The surface covered by this nanobody is largely helical. It includes the target's N-terminus and a helix farther along the chain, and presents nonpolar side chains bordered by arginine and lysine. The target is a LuxR family transcriptional regulator from Plesiomonas shigelloides, or possibly one domain of it.

Target sequence: MILQDLRDLLQKHGRMTRKDLARQLNSSEDGVDAMLQVWMRKGRVSKDEQKVCGGSCCGAAQEVYYRWLDAQGIALVVRH

Starting nanobody: QWQLVESGGGLVQAGGSLRLSCTASGFTFSLLVMGWYRQTAGNEREWVAYILIDGLIAYADSVKGRFTISRDNAKNTVYLQMNSLKPEDTAVYYCAAIDPDSYASRDGLEYYWGQGTPVTVSS

Co-folded model of the target and the binder:
Amino acid sequence: MILQDLRDLLQKHGRMTRKDLARQLNSSEDGVDAMLQVWMRKGRVSKDEQKVCGGSCCGAAQEVYYRWLDAQGIALVVRH
Amino acid sequence: QWQLVESGGGLVQAGGSLRLSCTASGFTFSLLVMGWYRQTAGNEREWVAYILIDGLIAYADSVKGRFTISRDNAKNTVYLQMNSLKPEDTAVYYCAAIDPDSYASRDGLEYYWGQGTPVTVSS
């Protein structure tokens, strides 16, 4: 079940890029965004994205990450 | 009691088309995530497509470009238009409903399944 597969991947890794999620699930990045709205609505996933500063050409590629939140709703932090 | 009833399955030649329908009752349909899975004998159900409450859509790569999911909230119905069918699309197709606001589990989702509609694509 793909929604549970998304949960299981994020629980295992704590945080993943949208690109990696799409690749592992044989889906598009837009499809991953859509499906993770279910987990975000339940308060179990948060989305983190780095915005390009208000103009263009700040030099950093924009990356979208999704994180699994622990049982208390605190972002999972992986050390070591 | 809720109900999900699939229809539209059958026998079709390779390259042909079928349209599956799933009508829901006993739900607030506009609040459901709707989708399609398929299953061949001896295998687990394979995800095919989802359509979310806001109309966002996701497809499995194996069907992208050939299948189109849609919903009609006034008719409590989700559709799967299947074009350019191949023999490997032969399966029992299941309608799935997911209530994203279910309180059954914080880490779980509550799935509701139809009975399935068989599709056979002959070469």

Every structure and every change in binding described here is computed, not measured. Residues are numbered sequentially along each chain, without an antibody numbering scheme. Each mutant is made from, and compared with, the best design so far, called the template.

## Mutant 1: Leu109Gly

Leu109, in the binder's CDR3 loop, rests against Leu3, Val38, Trp39 and Lys42 of the target. The predicted effect of Leu109Gly on binding, judged against the template, is a reduction. The mutant cannot be placed reliably on the target. Glycine has no side chain, so it probably leaves this largely hydrophobic patch uncovered.

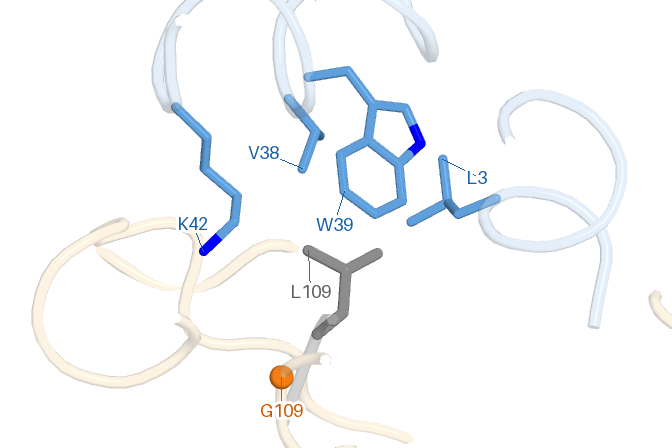
Leu109Gly laid onto the template's pose, with the old side chain gray, the new residue orange, and target Leu3, Val38, Trp39 and Lys42 blue. Here and below, any dashes link polar atoms that lie close in one sampled model; the text goes by what most predictions agree on, which may be fewer bonds.

## Mutant 2: Tyr111Leu

Consider Tyr111Leu, which replaces a CDR3 ring lying against the target's Met1. Relative to the template, predicted affinity is lowered. No dependable binding geometry emerges. Leucine is hydrophobic but lacks both the hydroxyl and the flat aromatic face, and such faces often pair well with methionine.

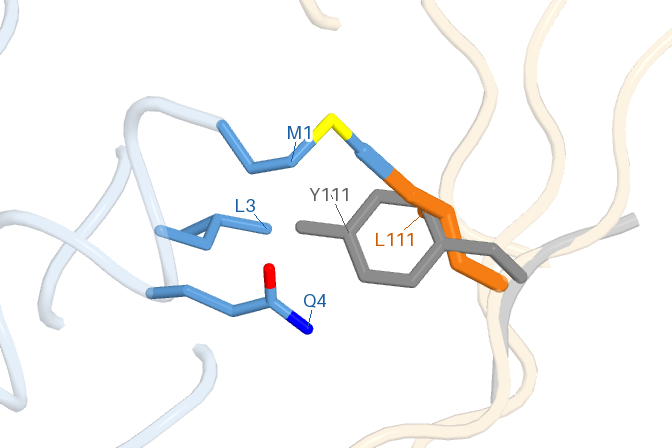
Tyr111Leu beside target Met1, Leu3 and Gln4.

## Mutant 3: Asp107Tyr

Asp107 of CDR3 forms a salt bridge with target Arg44, while its backbone hydrogen-bonds to target Arg7. Predicted affinity for the Asp107Tyr mutant goes down. Its contacts are uncertain, but a neutral ring cannot keep the salt bridge, and the loss of that charge pair is a likely cause.

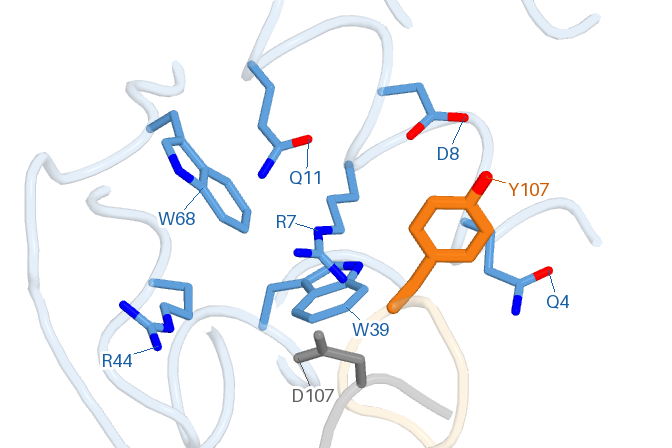
Asp107Tyr among target residues including Arg7, Gln11, Trp39 and Arg44.

## Mutant 4: Leu56Tyr

Leu56Tyr enlarges a CDR2 side chain that sits on the target's helical Ala34. The result is predicted to be a looser binder than the template. Its position on the target is unresolved, though one possibility is that the ring needs more room than the helix leaves.

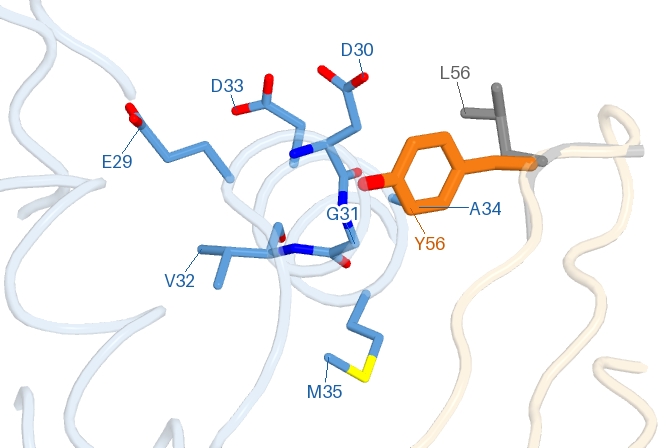
Leu56Tyr laid onto the template's pose, with target residues Glu29 through Met35.

## Mutant 5: Leu109Tyr

Leu109Tyr puts an aromatic ring where the CDR3 leucine meets target Leu3, Val38, Trp39 and Lys42. The model suggests that this leaves affinity lower than before, and it gives no trustworthy arrangement of the complex. Since glycine also loses ground, the site seems to prefer a nonpolar side chain of about leucine's size.

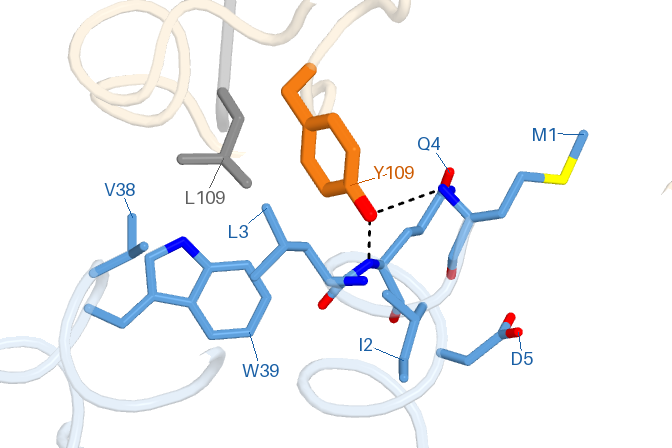
Leu109Tyr near the target's N-terminal residues, Val38 and Trp39.

## Mutant 6: Val33Thr

Val33, in CDR1, only grazes the target's Val38. With Val33Thr, the modelled complex stays about as stable as before. Threonine makes the same marginal contact, which may be why its hydroxyl is tolerated. Elsewhere, binder Pro100 and Arg106 gain hydrogen bonds with target Lys42, each involving backbone atoms, without evident benefit. The starting design remains the template.

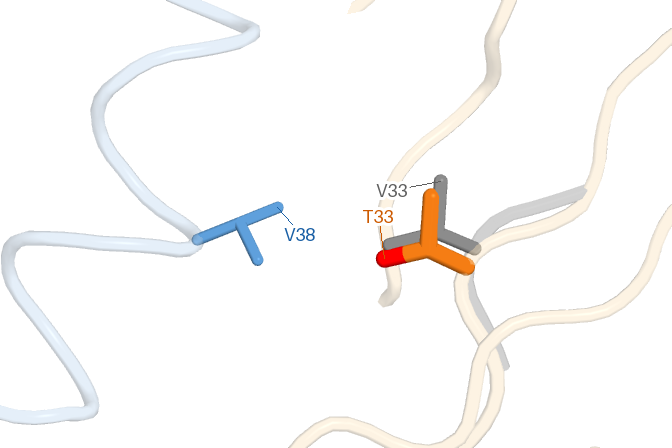
Val33Thr next to target Val38.

## Mutant 7: Ala58Ser

Ala58 of CDR2 nestles against Gly31 and Met35 on the target helix. The computed effect of Ala58Ser is a reduction in binding. The serine's contacts cannot be assigned with confidence. A glycine lets a partner approach a helix closely, and a hydroxyl in so snug a spot may shed water without finding a hydrogen bond in return.

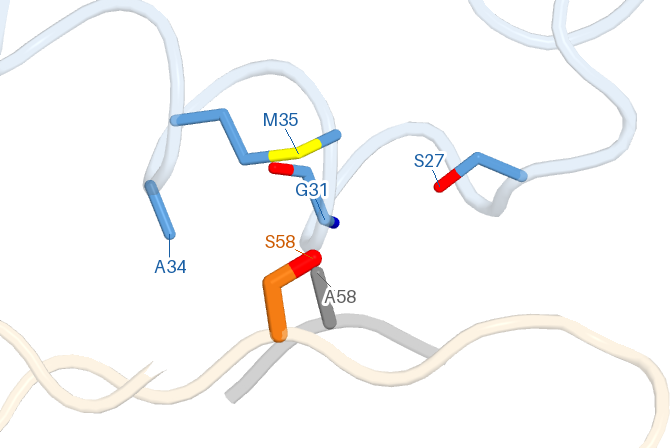
Ala58Ser with target Ser27, Gly31, Ala34 and Met35.

## Mutant 8: Leu56Ala

Consider Leu56Ala, which trims the CDR2 side chain on target Ala34 to a methyl group. Relative to the template, predicted affinity is raised. Alanine still reaches Ala34, and binder Leu52 now meets target Gln37. The shorter side chain plausibly lets CDR2 settle better against the helix, in keeping with the loss seen for tyrosine. This mutant becomes the template.

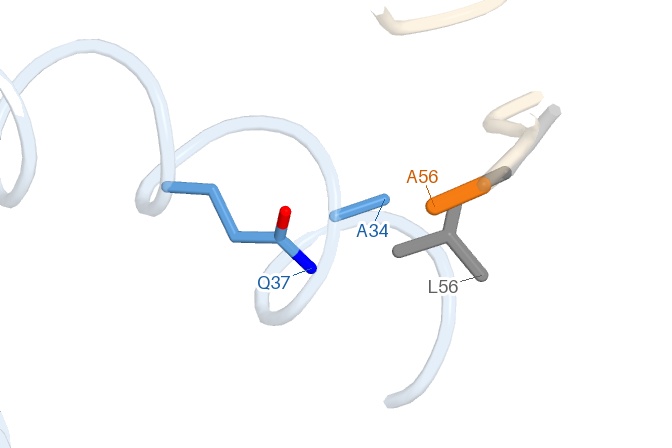
Leu56Ala facing target Ala34 and Gln37.

## Mutant 9: Gly108Asp

In this template, Gly108 of CDR3 makes only glancing contact with target Arg7, Trp39 and Lys42. Predicted affinity for the Gly108Asp mutant goes up. The new carboxylate forms a salt bridge with Arg7, and binder Tyr111 now lies against target Gln4 and hydrogen-bonds to it. Charge pairing is the likely source of the gain, perhaps helped by better seating of the loop. Gly108Asp is carried forward with Leu56Ala.

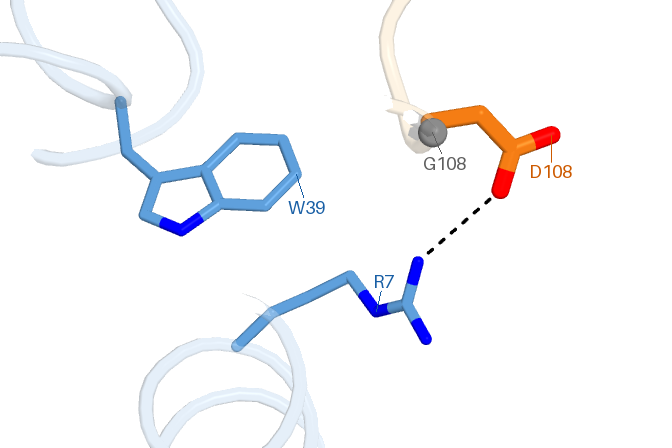
Gly108Asp beside target Arg7 and Trp39.

## Mutant 10: Arg106Glu

Arg106Glu reverses a charge in CDR3. The arginine touches target Arg44, despite their like charges, and hydrogen-bonds to the backbone of target Ala71. The mutant is expected to bind more loosely than the template. Glutamate merely brushes target Trp39, Lys42 and Arg44, making no salt bridge and losing the bond to Ala71. An opposite charge presumably offers little unless it is placed to pair, and it may also repel the binder's neighboring aspartates.

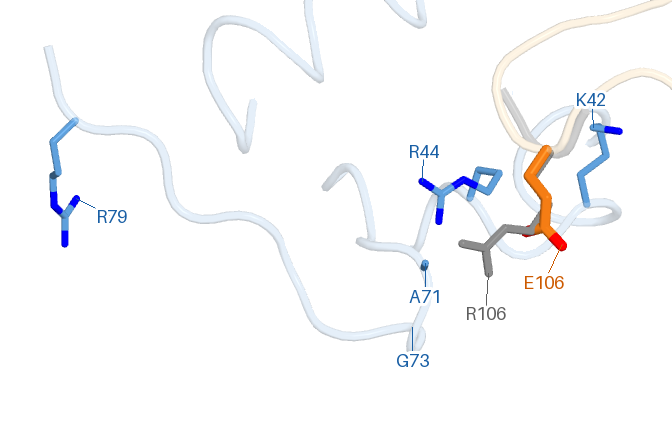
Arg106Glu with target residues including Lys42, Arg44 and Ala71.

## Mutant 11: Tyr111Val

The binder's Tyr111 now contacts target Met1 and Gln4, with a hydrogen bond to the latter. The model suggests that Tyr111Val leaves affinity far lower than before. No reliable structure of the complex results. Valine is probably too short to cover the same surface, and its side chain cannot hydrogen-bond.

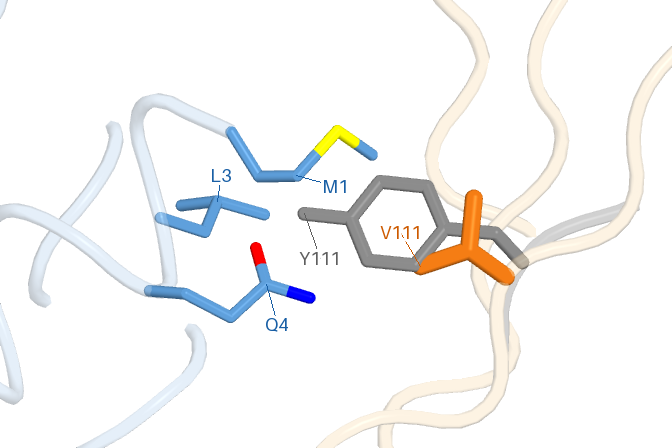
Tyr111Val near target Met1, Leu3 and Gln4.

## Mutant 12: Arg106Pro

Arg106Pro removes the CDR3 side chain that leans on target Arg44 and bonds to the backbone of target Ala71. The complex is predicted to hold about as well as before, and the template is kept. Proline, like glutamate, only skims target Trp39, Lys42 and Arg44. The arginine's contacts thus appear dispensable, which points to glutamate's own properties, perhaps its charge, as the earlier liability.

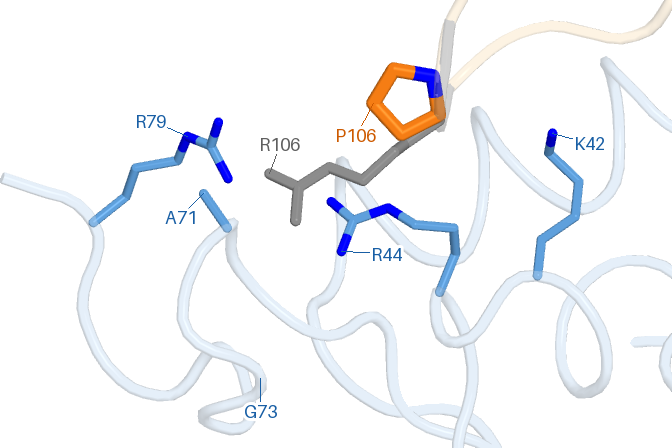
Arg106Pro with target residues including Lys42, Arg44 and Ala71.

## Mutant 13: Leu52Ile

Leu52 of CDR2 lies across target Ala34 and Gln37. The predicted effect of Leu52Ile on binding, judged against the template, is an improvement. Isoleucine keeps the same partners, and the adjacent binder residue Ile53 gains contact with target Arg41. Branching closer to the backbone may adjust how CDR2 fits along the helix. Leu52Ile joins the template.

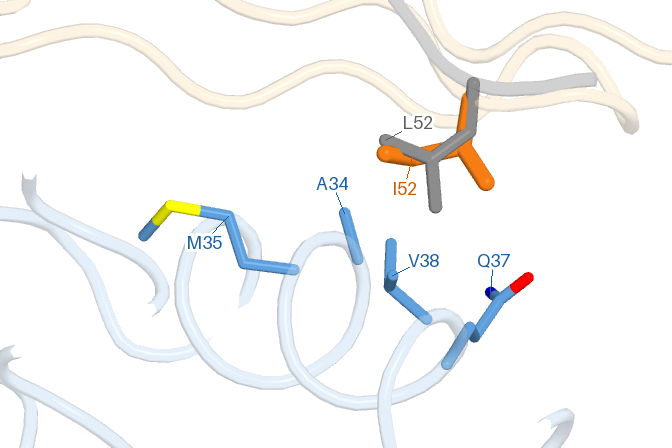
Leu52Ile against target Ala34, Met35, Gln37 and Val38.

## Mutant 14: Arg106Gln

Consider Arg106Gln, in a template where this CDR3 arginine simply sits near the like charge of target Arg44. Predicted affinity is neither appreciably raised nor lowered. Glutamine rests against Arg44 without the repulsion, suggesting that the repulsion costs little, as the proline mutant also implies. The mutation is not retained.

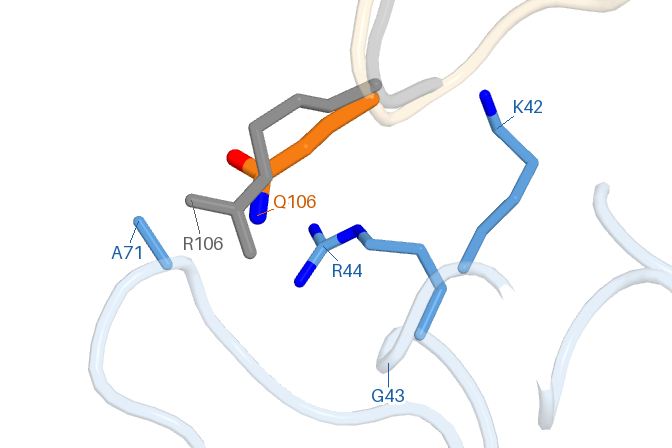
Arg106Gln beside target Lys42, Gly43, Arg44 and Ala71.

## Mutant 15: Tyr111Asn

Tyr111Asn puts a small amide in place of the CDR3 ring that covers target Met1 and hydrogen-bonds to target Gln4. Predicted affinity goes down sharply. Asparagine hardly reaches Gln4 and misses Met1, and binder Ile52 loses contact with target Gln37. With leucine and valine also falling short, the position seems to need tyrosine's reach and broad ring, beyond mere polarity or hydrophobicity.

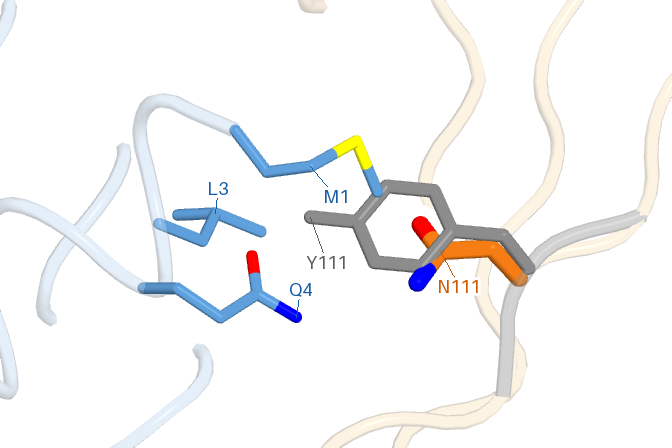
Tyr111Asn with target Met1, Leu3 and Gln4.

## Mutant 16: Ala56Leu

Ala56Leu restores the larger CDR2 side chain where alanine meets target Ala34. The result is a looser binder than the template, as computed. Leucine still touches Ala34, but binder Ile52 exchanges target Gln37 for Val38. Bulk here appears to shift CDR2 on the helix, and the preference for alanine persists with the later mutations in place.

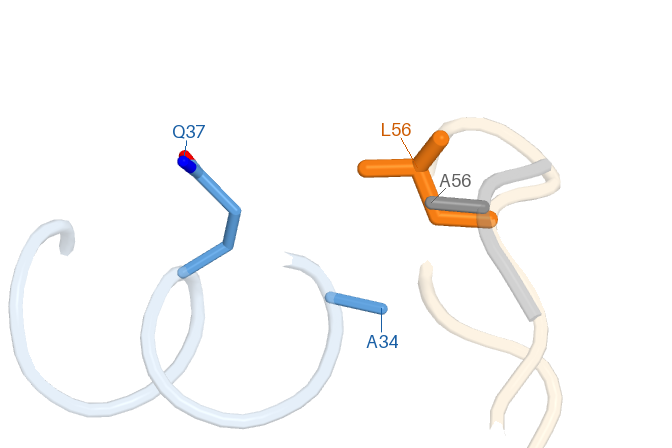
Ala56Leu facing target Ala34 and Gln37.

## Mutant 17: Tyr50Glu

Tyr50 of CDR2 presses against target Ile2, Leu3 and Met35. The model suggests that Tyr50Glu leaves affinity about where it was, so the template stands. Glutamate makes only faint contact with Ile2 and Leu3. Binder Tyr37 gains a hydrogen bond to the Ile2 backbone, binder Pro100 trades contact with target Arg41 for a backbone hydrogen bond to target Lys42, and binder Tyr111 loses its bond to target Gln4. These shifts do not clearly explain why losing the ring costs so little.

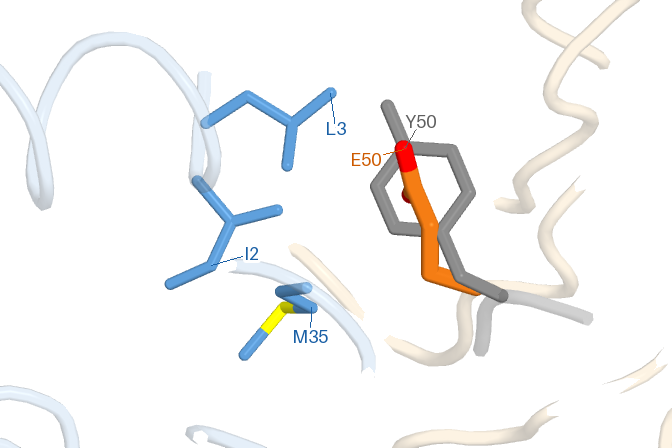
Tyr50Glu near target Ile2, Leu3 and Met35.

## Mutant 18: Tyr50Ile

Tyr50Ile substitutes a branched aliphatic side chain for the same ring on target Ile2, Leu3 and Met35. The modelled complex remains about as strong as before. Isoleucine keeps only the Leu3 contact, while binder Tyr37 and Pro100 gain the same hydrogen bonds as in the glutamate mutant. Either those bonds compensate or the ring contributes less than its contacts suggest. The template is unchanged.

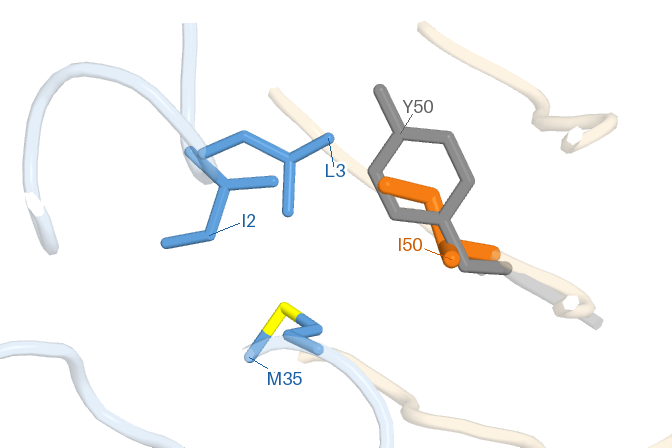
Tyr50Ile near target Ile2, Leu3 and Met35.

## The final design and the target's preferences

The best design of the series is Leu52Ile + Leu56Ala + Gly108Asp. It is predicted to bind far better than the starting nanobody, and its interface is modelled with moderate confidence.

Final sequence: QWQLVESGGGLVQAGGSLRLSCTASGFTFSLLVMGWYRQTAGNEREWVAYIIIDGAIAYADSVKGRFTISRDNAKNTVYLQMNSLKPEDTAVYYCAAIDPDSYASRDDLEYYWGQGTPVTVSS

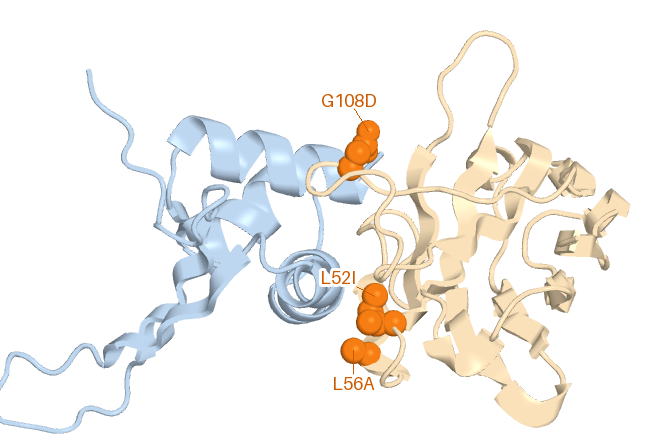
The whole final complex, with the target pale blue, the binder pale orange and the side chains of Leu52Ile + Leu56Ala + Gly108Asp as orange spheres.

In CDR3, the predictions favor leucine at 109 to fill the patch formed by target Leu3, Val38, Trp39 and Lys42, and tyrosine at 111 to cover target Met1 and Gln4. They also favor acidic side chains placed to reach the target's arginines, with Asp107 pairing with Arg44 and Asp108 with Arg7. Binder Asp101 pairs similarly with target Arg41, and framework Tyr37, Trp47 and Trp113 contact the target's N-terminus, although no mutant tests these positions.

Along the target helix from Gly31 to Gln37, the predictions favor a close, nonpolar fit from CDR2, with alanine at 56 and 58 and isoleucine at 52. Binder positions 33, 50 and 106 tolerate some substitution. The changes to avoid, by these predictions, are added bulk at 56, a hydroxyl at 58, glutamate at 106, a ring in place of the acid at 107, a much smaller or larger residue at 109, and loss of the tyrosine at 111.